Engineer: The target is a DUF4253 domain-containing protein from Pseudanabaena.

Target sequence: MDKYQVLRDTGTNAPNYDLETEDIINWLSKWDAQYGISIDNVEEDALDIFFLNLPEDLTELAIDIYKLCPDTIDQHFGCIGDLLEEMEASEQDIPENFQEFVKDIDFNDENYGFELLKRSLTLNKSVGLWWD

Starting minibinder: SLPAAARGVRLRFFGAANDGEVHEVPLRPGLTLNGEPYDDWDLEVEPEPNTARVRLIVRADGETIVGIVRLPEEKLRRVQAALAAARAARAARQ

Modelled complex:
Amino acid sequence: MDKYQVLRDTGTNAPNYDLETEDIINWLSKWDAQYGISIDNVEEDALDIFFLNLPEDLTELAIDIYKLCPDTIDQHFGCIGDLLEEMEASEQDIPENFQEFVKDIDFNDENYGFELLKRSLTLNKSVGLWWD
Amino acid sequence: SLPAAARGVRLRFFGAANDGEVHEVPLRPGLTLNGEPYDDWDLEVEPEPNTARVRLIVRADGETIVGIVRLPEEKLRRVQAALAAARAARAARQ
């Protein structure tokens, strides 16, 4: 049984993005060959990917992740500036680990979400994918 | 398009109340947070050009998580529909 059978059994796909289960598996198979991956927490609309061997330059991988799952940026890493504005407006303390995660980020750069994604990949060796 | 009953909307954000940890909130009937059913939830919506700034407040098992996300109008409608369906399903069980 190959490692991707769990996606077929679960029916993991993204109809709103014209992604069938095999489309997702083709992306994962490519990344497995390039980086070595393991897969966890597979659901009908989500999964987690862990990378065994990441390159020093994560730009290509970050772009690929966005192509497969745009909401990693559009609804998550690209929204962190808004979260910080809310915390400042509410005069809330920002947790120390979150401060370190966003340290030196230029939130005026429209691509800051990609920088945070790459930073997260460096720290966690993983990414969570989901589709609505 | 998704079948009406088959898919919801999943949001993933950093939660301020939880030291900036990543939280997944699958917005569909049977709402859970980290495997626990929601106790309560609220949405605060501020419309903007092409998007809506949404403050999502989720309470589950004594925990409160607040996230800010930006949703295109179509996705906001799906989020609101998913939460309305979950609320109706919860009310029907009581």

Analyst: All structures and outcomes here are computed, and none has experimental confirmation.

Engineer: Binder Ala84, in a helix, has no steady target contact. Say we engineer in p.Ala84Glu. Gain, loss, or no real change?

Analyst: A large predicted loss, with no reliable bound arrangement. The contacts don't explain it.

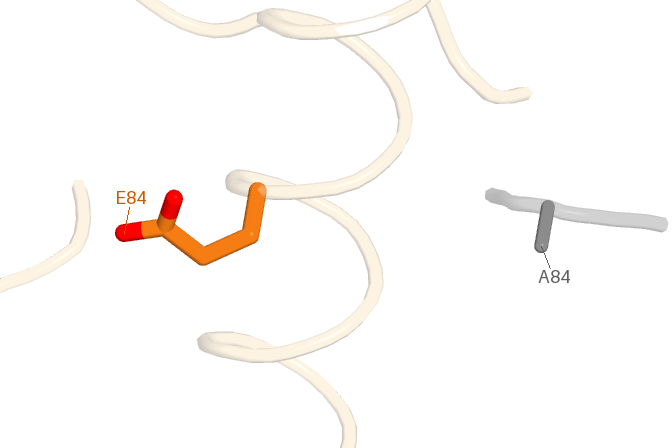
Overlay of p.Ala84Glu with no target residue nearby; close-ups show old side chains gray, new ones orange and target residues blue. Here and below, any dashes link polar atoms that lie close in one sampled model; some don't hold up in repeat predictions, and the text doesn't count them.

Engineer: Binder loop residue Gly8 grazes target Asp132, while strand residue Ile68 rests against target Asp82, Leu83 and Glu86. Can you tell me whether p.Gly8Leu with p.Ile68Tyr damages the interface?

Analyst: Yes, predicted binding suffers badly, and the binder's placement becomes uncertain. Tyrosine may crowd the target helix, or leucine restrict the loop.

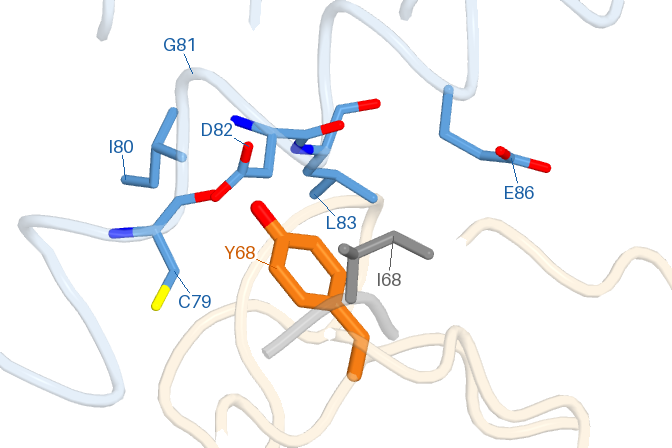
Overlay of p.Ile68Tyr near target Asp82, Leu83 and Glu86.

Engineer: In the binder's first strand, Leu11 brushes target Trp130. Its neighbour Arg12 lies against target His76 and Trp130 and hydrogen-bonds to the target's Gly128 backbone. Rate p.Leu11Val with p.Arg12Asp: positive, negative, or null?

Analyst: Strongly negative, most likely, with no dependable docking. Aspartate lacks arginine's reach and may be repelled by this acidic target, though either edit could be responsible.

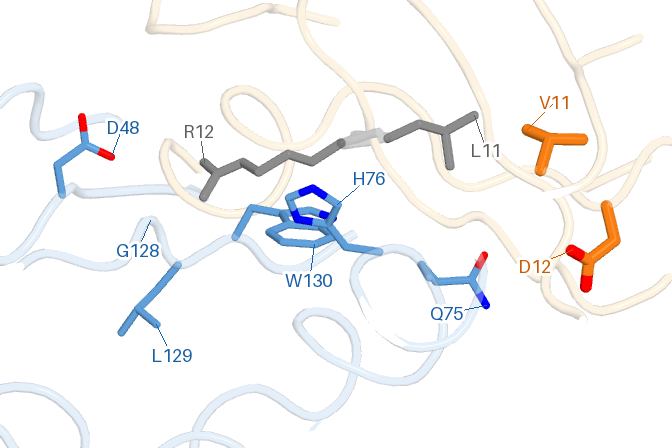
Overlay of p.Leu11Val and p.Arg12Asp near target His76, Gly128 and Trp130.

Engineer: Binder Glu24, in the second strand, has no lasting target contact. Quick check on p.Glu24Asp: gain, loss, or wash?

Analyst: A large predicted loss on this baseline. No trustworthy complex emerges, and the contacts offer no reason.

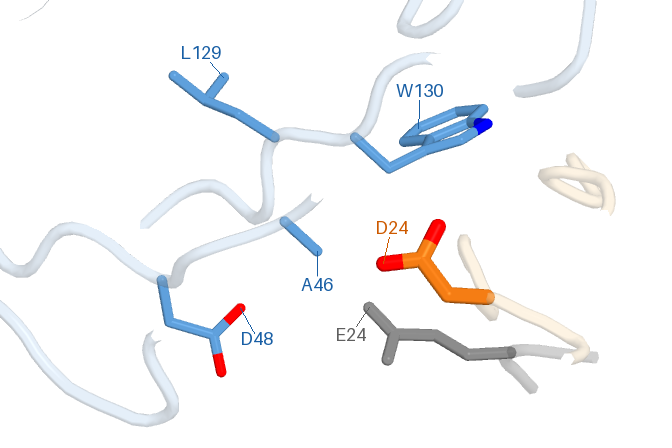
Overlay of p.Glu24Asp near target Asp48 and Trp130.

Engineer: Binder helix residue Lys75 forms salt bridges with target Asp71 and Asp132. If p.Lys75Gln were made, would binding suffer?

Analyst: Yes, severely in the prediction, which finds no secure placement. Neutral glutamine presumably cannot replace a positive charge between those aspartates.

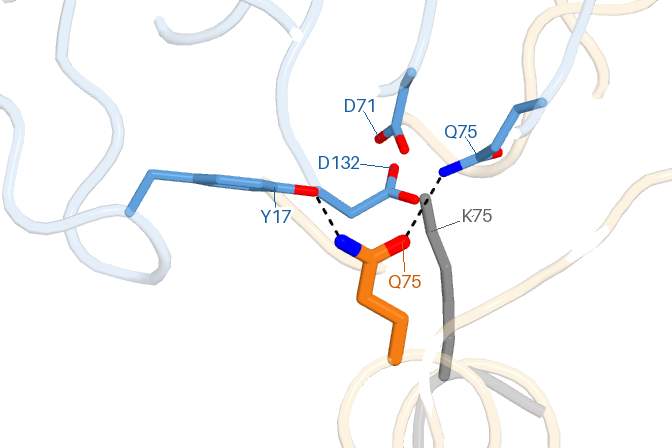
Close-up of p.Lys75Gln with target Asp71 and Asp132.

Engineer: Binder strand residue Arg53 pairs with target Glu85 and hydrogen-bonds to the target's Asp82 backbone. Does p.Arg53Phe hurt binding?

Analyst: Yes, predicted binding falls sharply and the docking is unresolved. Phenylalanine offers neither charge nor hydrogen bonds, probably a poor match for this acidic helix.

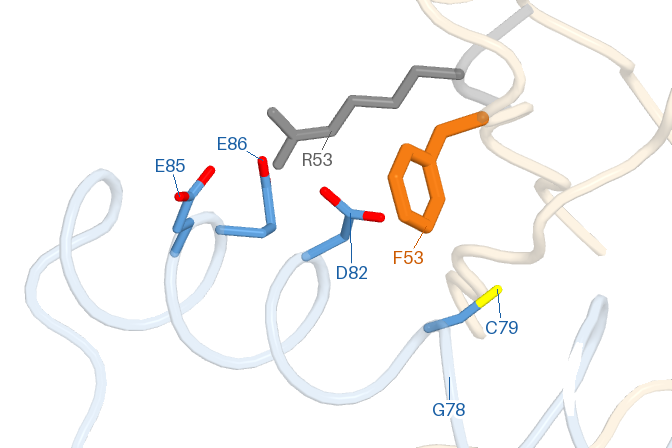
Overlay of p.Arg53Phe near target Asp82 and Glu85.

Engineer: Binder Arg28, in the second strand, forms salt bridges with target Glu43 and Asp45. Say we introduce p.Arg28Ile. Gain, loss, or no real change?

Analyst: A large predicted loss, without a credible bound arrangement. A branched hydrophobic side chain may sit poorly beside that acidic loop.

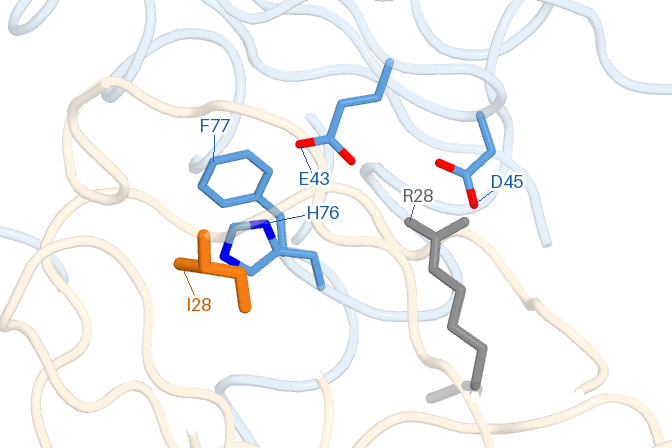
Overlay of p.Arg28Ile near target Glu43 and Asp45.

Engineer: Binder Ala16, in the first strand, touches target Met87. Can you say whether p.Ala16Val damages the interface?

Analyst: No, it likely benefits binding greatly, and it becomes the baseline. Valine keeps target Met87 and reaches Gln92. Binder Val22 gains target Met87 and Pro95, and binder Arg7 pairs with target Glu44. The extra methyl groups plausibly fill out a hydrophobic patch.

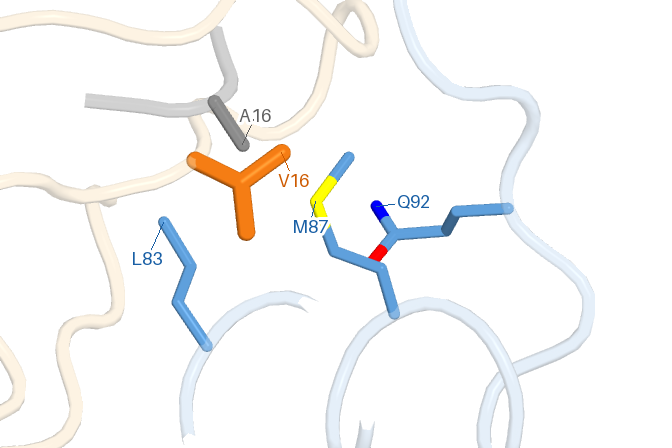
Close-up of p.Ala16Val with target Leu83, Met87 and Gln92.

Engineer: Binder Leu11 now leans on target Gln75. Rate p.Leu11Tyr for affinity.

Analyst: Negative, most likely. Tyrosine keeps that contact, but binder Arg12 loses its backbone hydrogen bond to target Gln75. New contacts, binder Arg12 with target Asp48 and binder Ala4 with target Pro15, don't compensate. The ring may displace the strand.

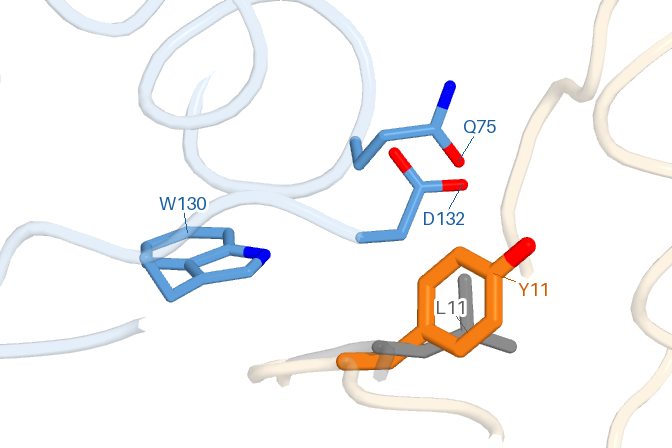
Close-up of p.Leu11Tyr with target Gln75 and Trp130.

Engineer: Binder strand residue Val66 only skims target Leu83 and Glu86. Quick check on p.Val66Ile: gain, loss, or wash?

Analyst: A predicted wash, so the baseline stays. Isoleucine is just as peripheral, which may be why, although binder Arg12 loses contact with target His76.

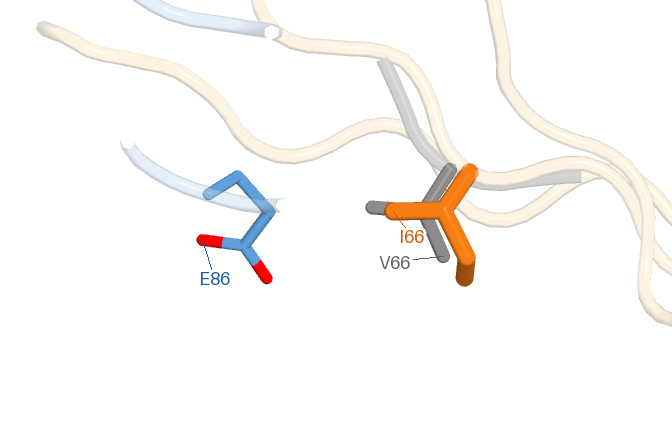
Close-up of p.Val66Ile with target Glu86.

Engineer: Binder Glu24 now touches and hydrogen-bonds to target His76. Binder strand residue Arg70 rests on target Cys79 and Asp82, forming a salt bridge with the latter. With p.Glu24Ala and p.Arg70Lys, would binding suffer?

Analyst: Yes, it is predicted to. Alanine hardly reaches target His76, which binder Arg12 also leaves. Lysine keeps the salt bridge but not the packing. Either edit might account for the decline.

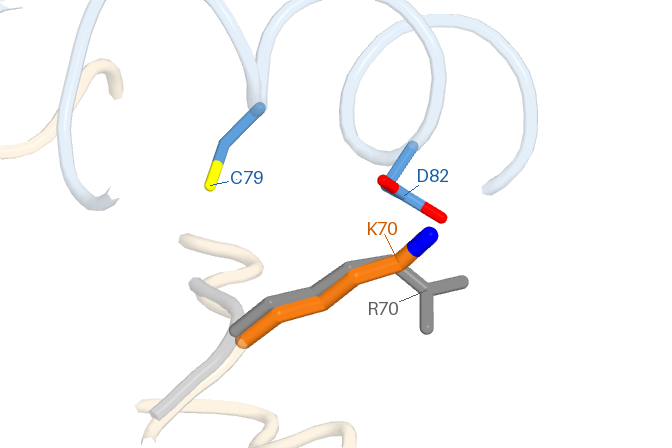
Close-up of p.Arg70Lys with target Cys79 and Asp82.

Engineer: Binder loop residue Arg7 hydrogen-bonds to target Asn13 and Glu44 and pairs with the latter's charge. Binder Arg28 still bridges target Glu43 and Asp45. Does p.Arg7Lys with p.Arg28His hurt?

Analyst: No, predicted binding is essentially unchanged, and neither is kept. Both new residues merely graze the acidic loop, and binder Leu11 loses target Gln75. Those salt bridges seem dispensable on this baseline.

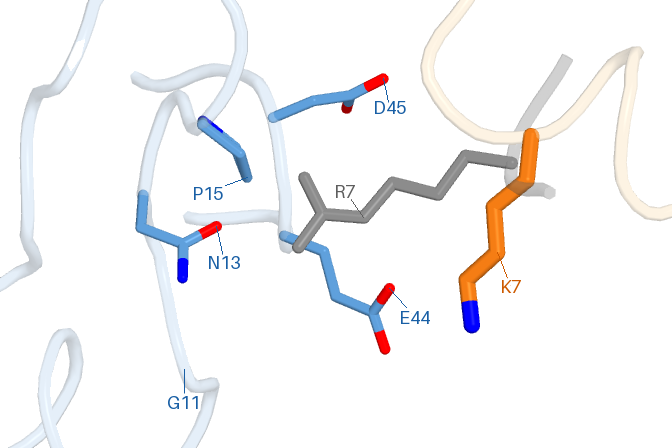
Close-up of p.Arg7Lys with target Asn13 and Glu44.

Engineer: Binder Ile68 still sits against target Asp82, Leu83 and Glu86. Say we make p.Ile68Asp. Gain, loss, or no real change?

Analyst: A large predicted loss, leaving the placement uncertain. Aspartate gives up hydrophobic packing and probably repels the two acidic neighbours.

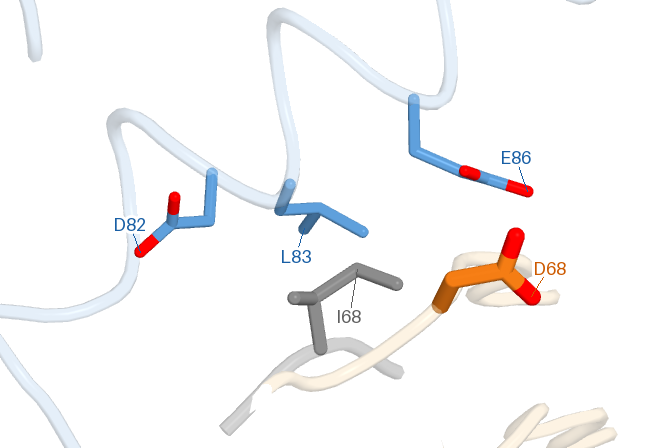
Overlay of p.Ile68Asp near target Asp82, Leu83 and Glu86.

Engineer: With binder Glu24 now hydrogen-bonded to target His76, can you tell me whether p.Glu24Asp damages this baseline's interface?

Analyst: No, it likely benefits binding and is carried forward. Aspartate keeps the hydrogen bond with less packing, while binder Leu71 and Lys75 gain contacts with target Gln75. The same edit fares badly before p.Ala16Val, so the shorter acid may help only once it is positioned beside the histidine.

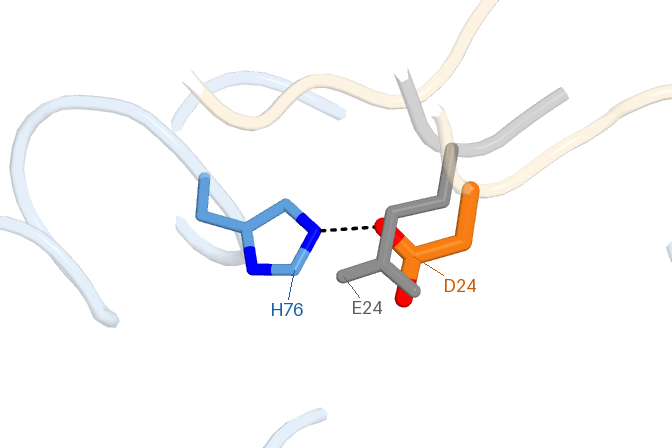
Close-up of p.Glu24Asp with target His76.

Engineer: Binder Val22, in the second strand, nestles against target Met87, Pro95 and Phe98. Rate p.Val22Thr: positive, negative, or null?

Analyst: Strongly negative, most likely. Threonine hydrogen-bonds to target His76 instead, and binder Arg12 and Asp24 lose their contacts there, though binder Val16 gains target Leu83. The shape is similar, so the hydroxyl probably disfavors the hydrophobic patch.

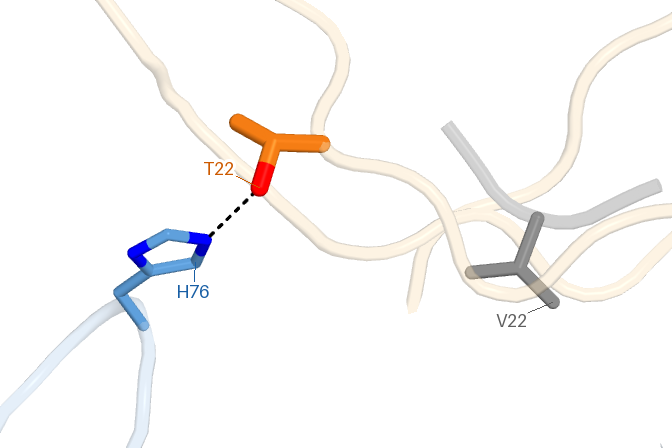
Overlay of p.Val22Thr near target His76.

Engineer: Binder loop residue Ala4 touches target Pro15. Quick check on p.Ala4Pro: gain, loss, or wash?

Analyst: A predicted wash, and it isn't kept. Proline makes only glancing contact, suggesting this spot contributes little.

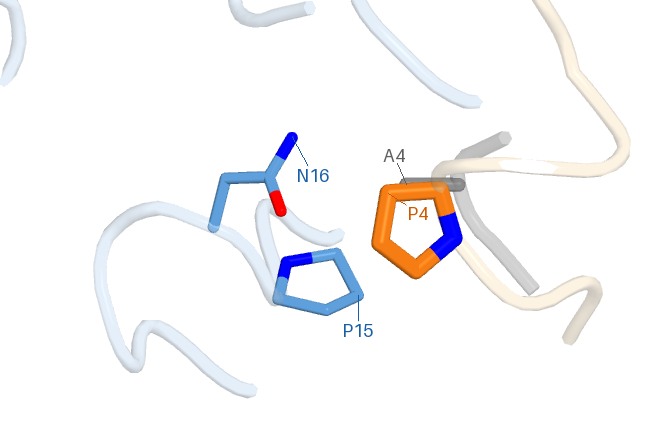
Close-up of p.Ala4Pro with target Pro15 and Asn16.

Engineer: Binder strand residue Thr32 has no consistent target contact. If p.Thr32Arg were made, would binding suffer?

Analyst: No, it is expected to hold steady, and the baseline stands. Arginine finds no partner either, so distant positive charge seems to add little.

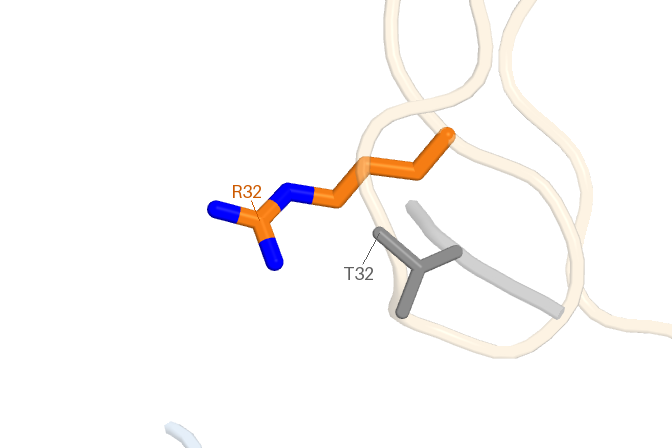
Overlay of p.Thr32Arg with no target residue nearby.

Engineer: Binder strand residue Trp41 makes no steady target contact, and binder Val66 just brushes target Leu83. Does p.Trp41Leu with p.Val66Ile hurt?

Analyst: No, the pair is predicted to help, and both are kept. Leucine stays off the interface, while isoleucine skims target Leu83 and Glu86. Binder Arg55 gains packing on target Glu86 as binder Arg53 loses its salt bridge there. The contacts don't clearly explain the gain. Alone, p.Val66Ile is neutral, but on an earlier baseline, so the credit remains uncertain.

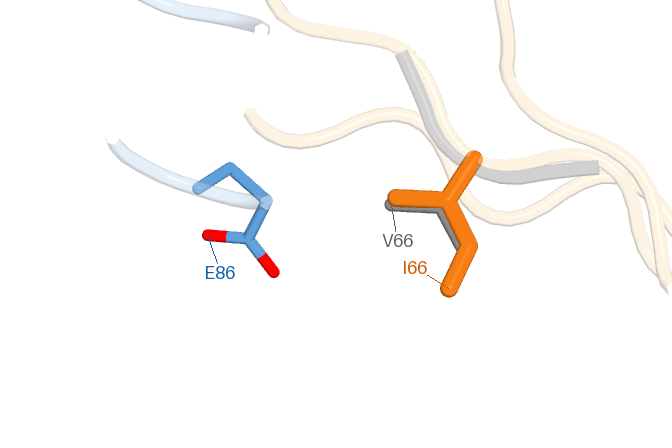
Close-up of p.Val66Ile with target Glu86.

Engineer: Binder Val22 sits against target Met87, Pro95 and Phe98, and binder Arg53 now pairs with target Asp82. Say we add p.Val22Asp and p.Arg53His. Gain, loss, or no real change?

Analyst: A large predicted loss, with no reliable docking. Burying a charge and weakening a salt bridge could each contribute.

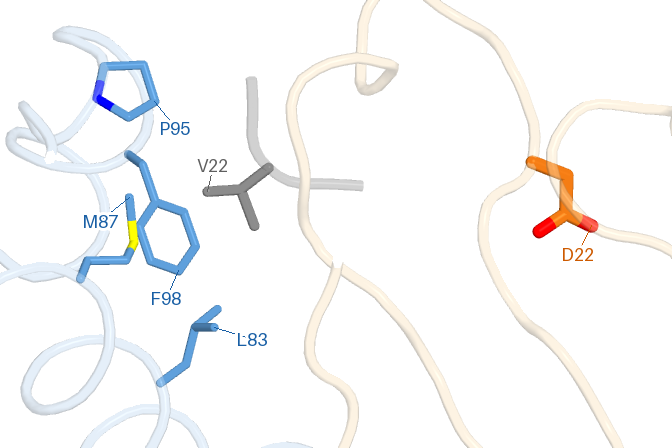
Overlay of p.Val22Asp near target Met87, Pro95 and Phe98.

Engineer: Which design comes out best?

Analyst: The one carrying p.Ala16Val, p.Glu24Asp, p.Trp41Leu and p.Val66Ile, with a confidently modelled interface and far better predicted binding than the start.

Final minibinder: SLPAAARGVRLRFFGVANDGEVHDVPLRPGLTLNGEPYDDLDLEVEPEPNTARVRLIVRADGETIIGIVRLPEEKLRRVQAALAAARAARAARQ

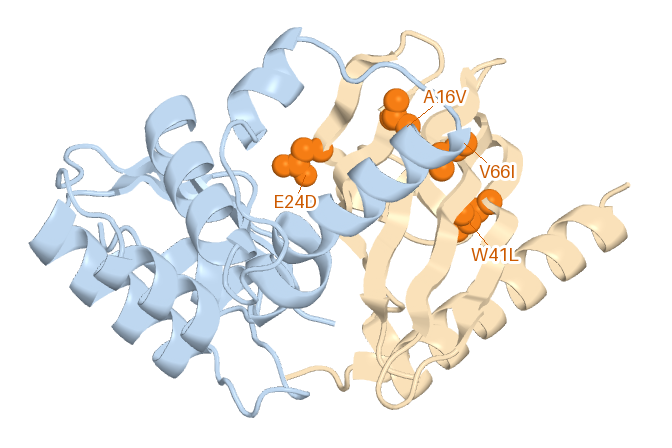
The final complex, with the target pale blue, the binder pale orange and changed side chains as orange spheres.

Engineer: What does this target want from a binder?

Analyst: The predictions favor a hydrophobic centre bordered by positive charges. Valines at binder positions 16 and 22 cover the target patch around Met87, and binder Ile68 rests on target Leu83. With Val16 present, the binder does better with Asp24 facing target His76. Binder Phe14, never edited, lies against target His76, Phe77 and Ile80.

Around them, the predictions favor keeping binder Lys75 by target Asp71 and binder Arg53 by target Asp82. Binder Arg12 and Arg70 look worth retaining, though neither is changed alone. Binder Arg10, Arg55 and Arg78 add modelled salt bridges but are untested, while positions 4, 7 and 32 tolerate the substitutions tried.

The predictions disfavor polar residues at binder position 22, aspartate at 68, tyrosine at 11, and hydrophobic replacements at 28 or 53. Glutamate at 84 also fares badly, so even a position away from the interface can matter.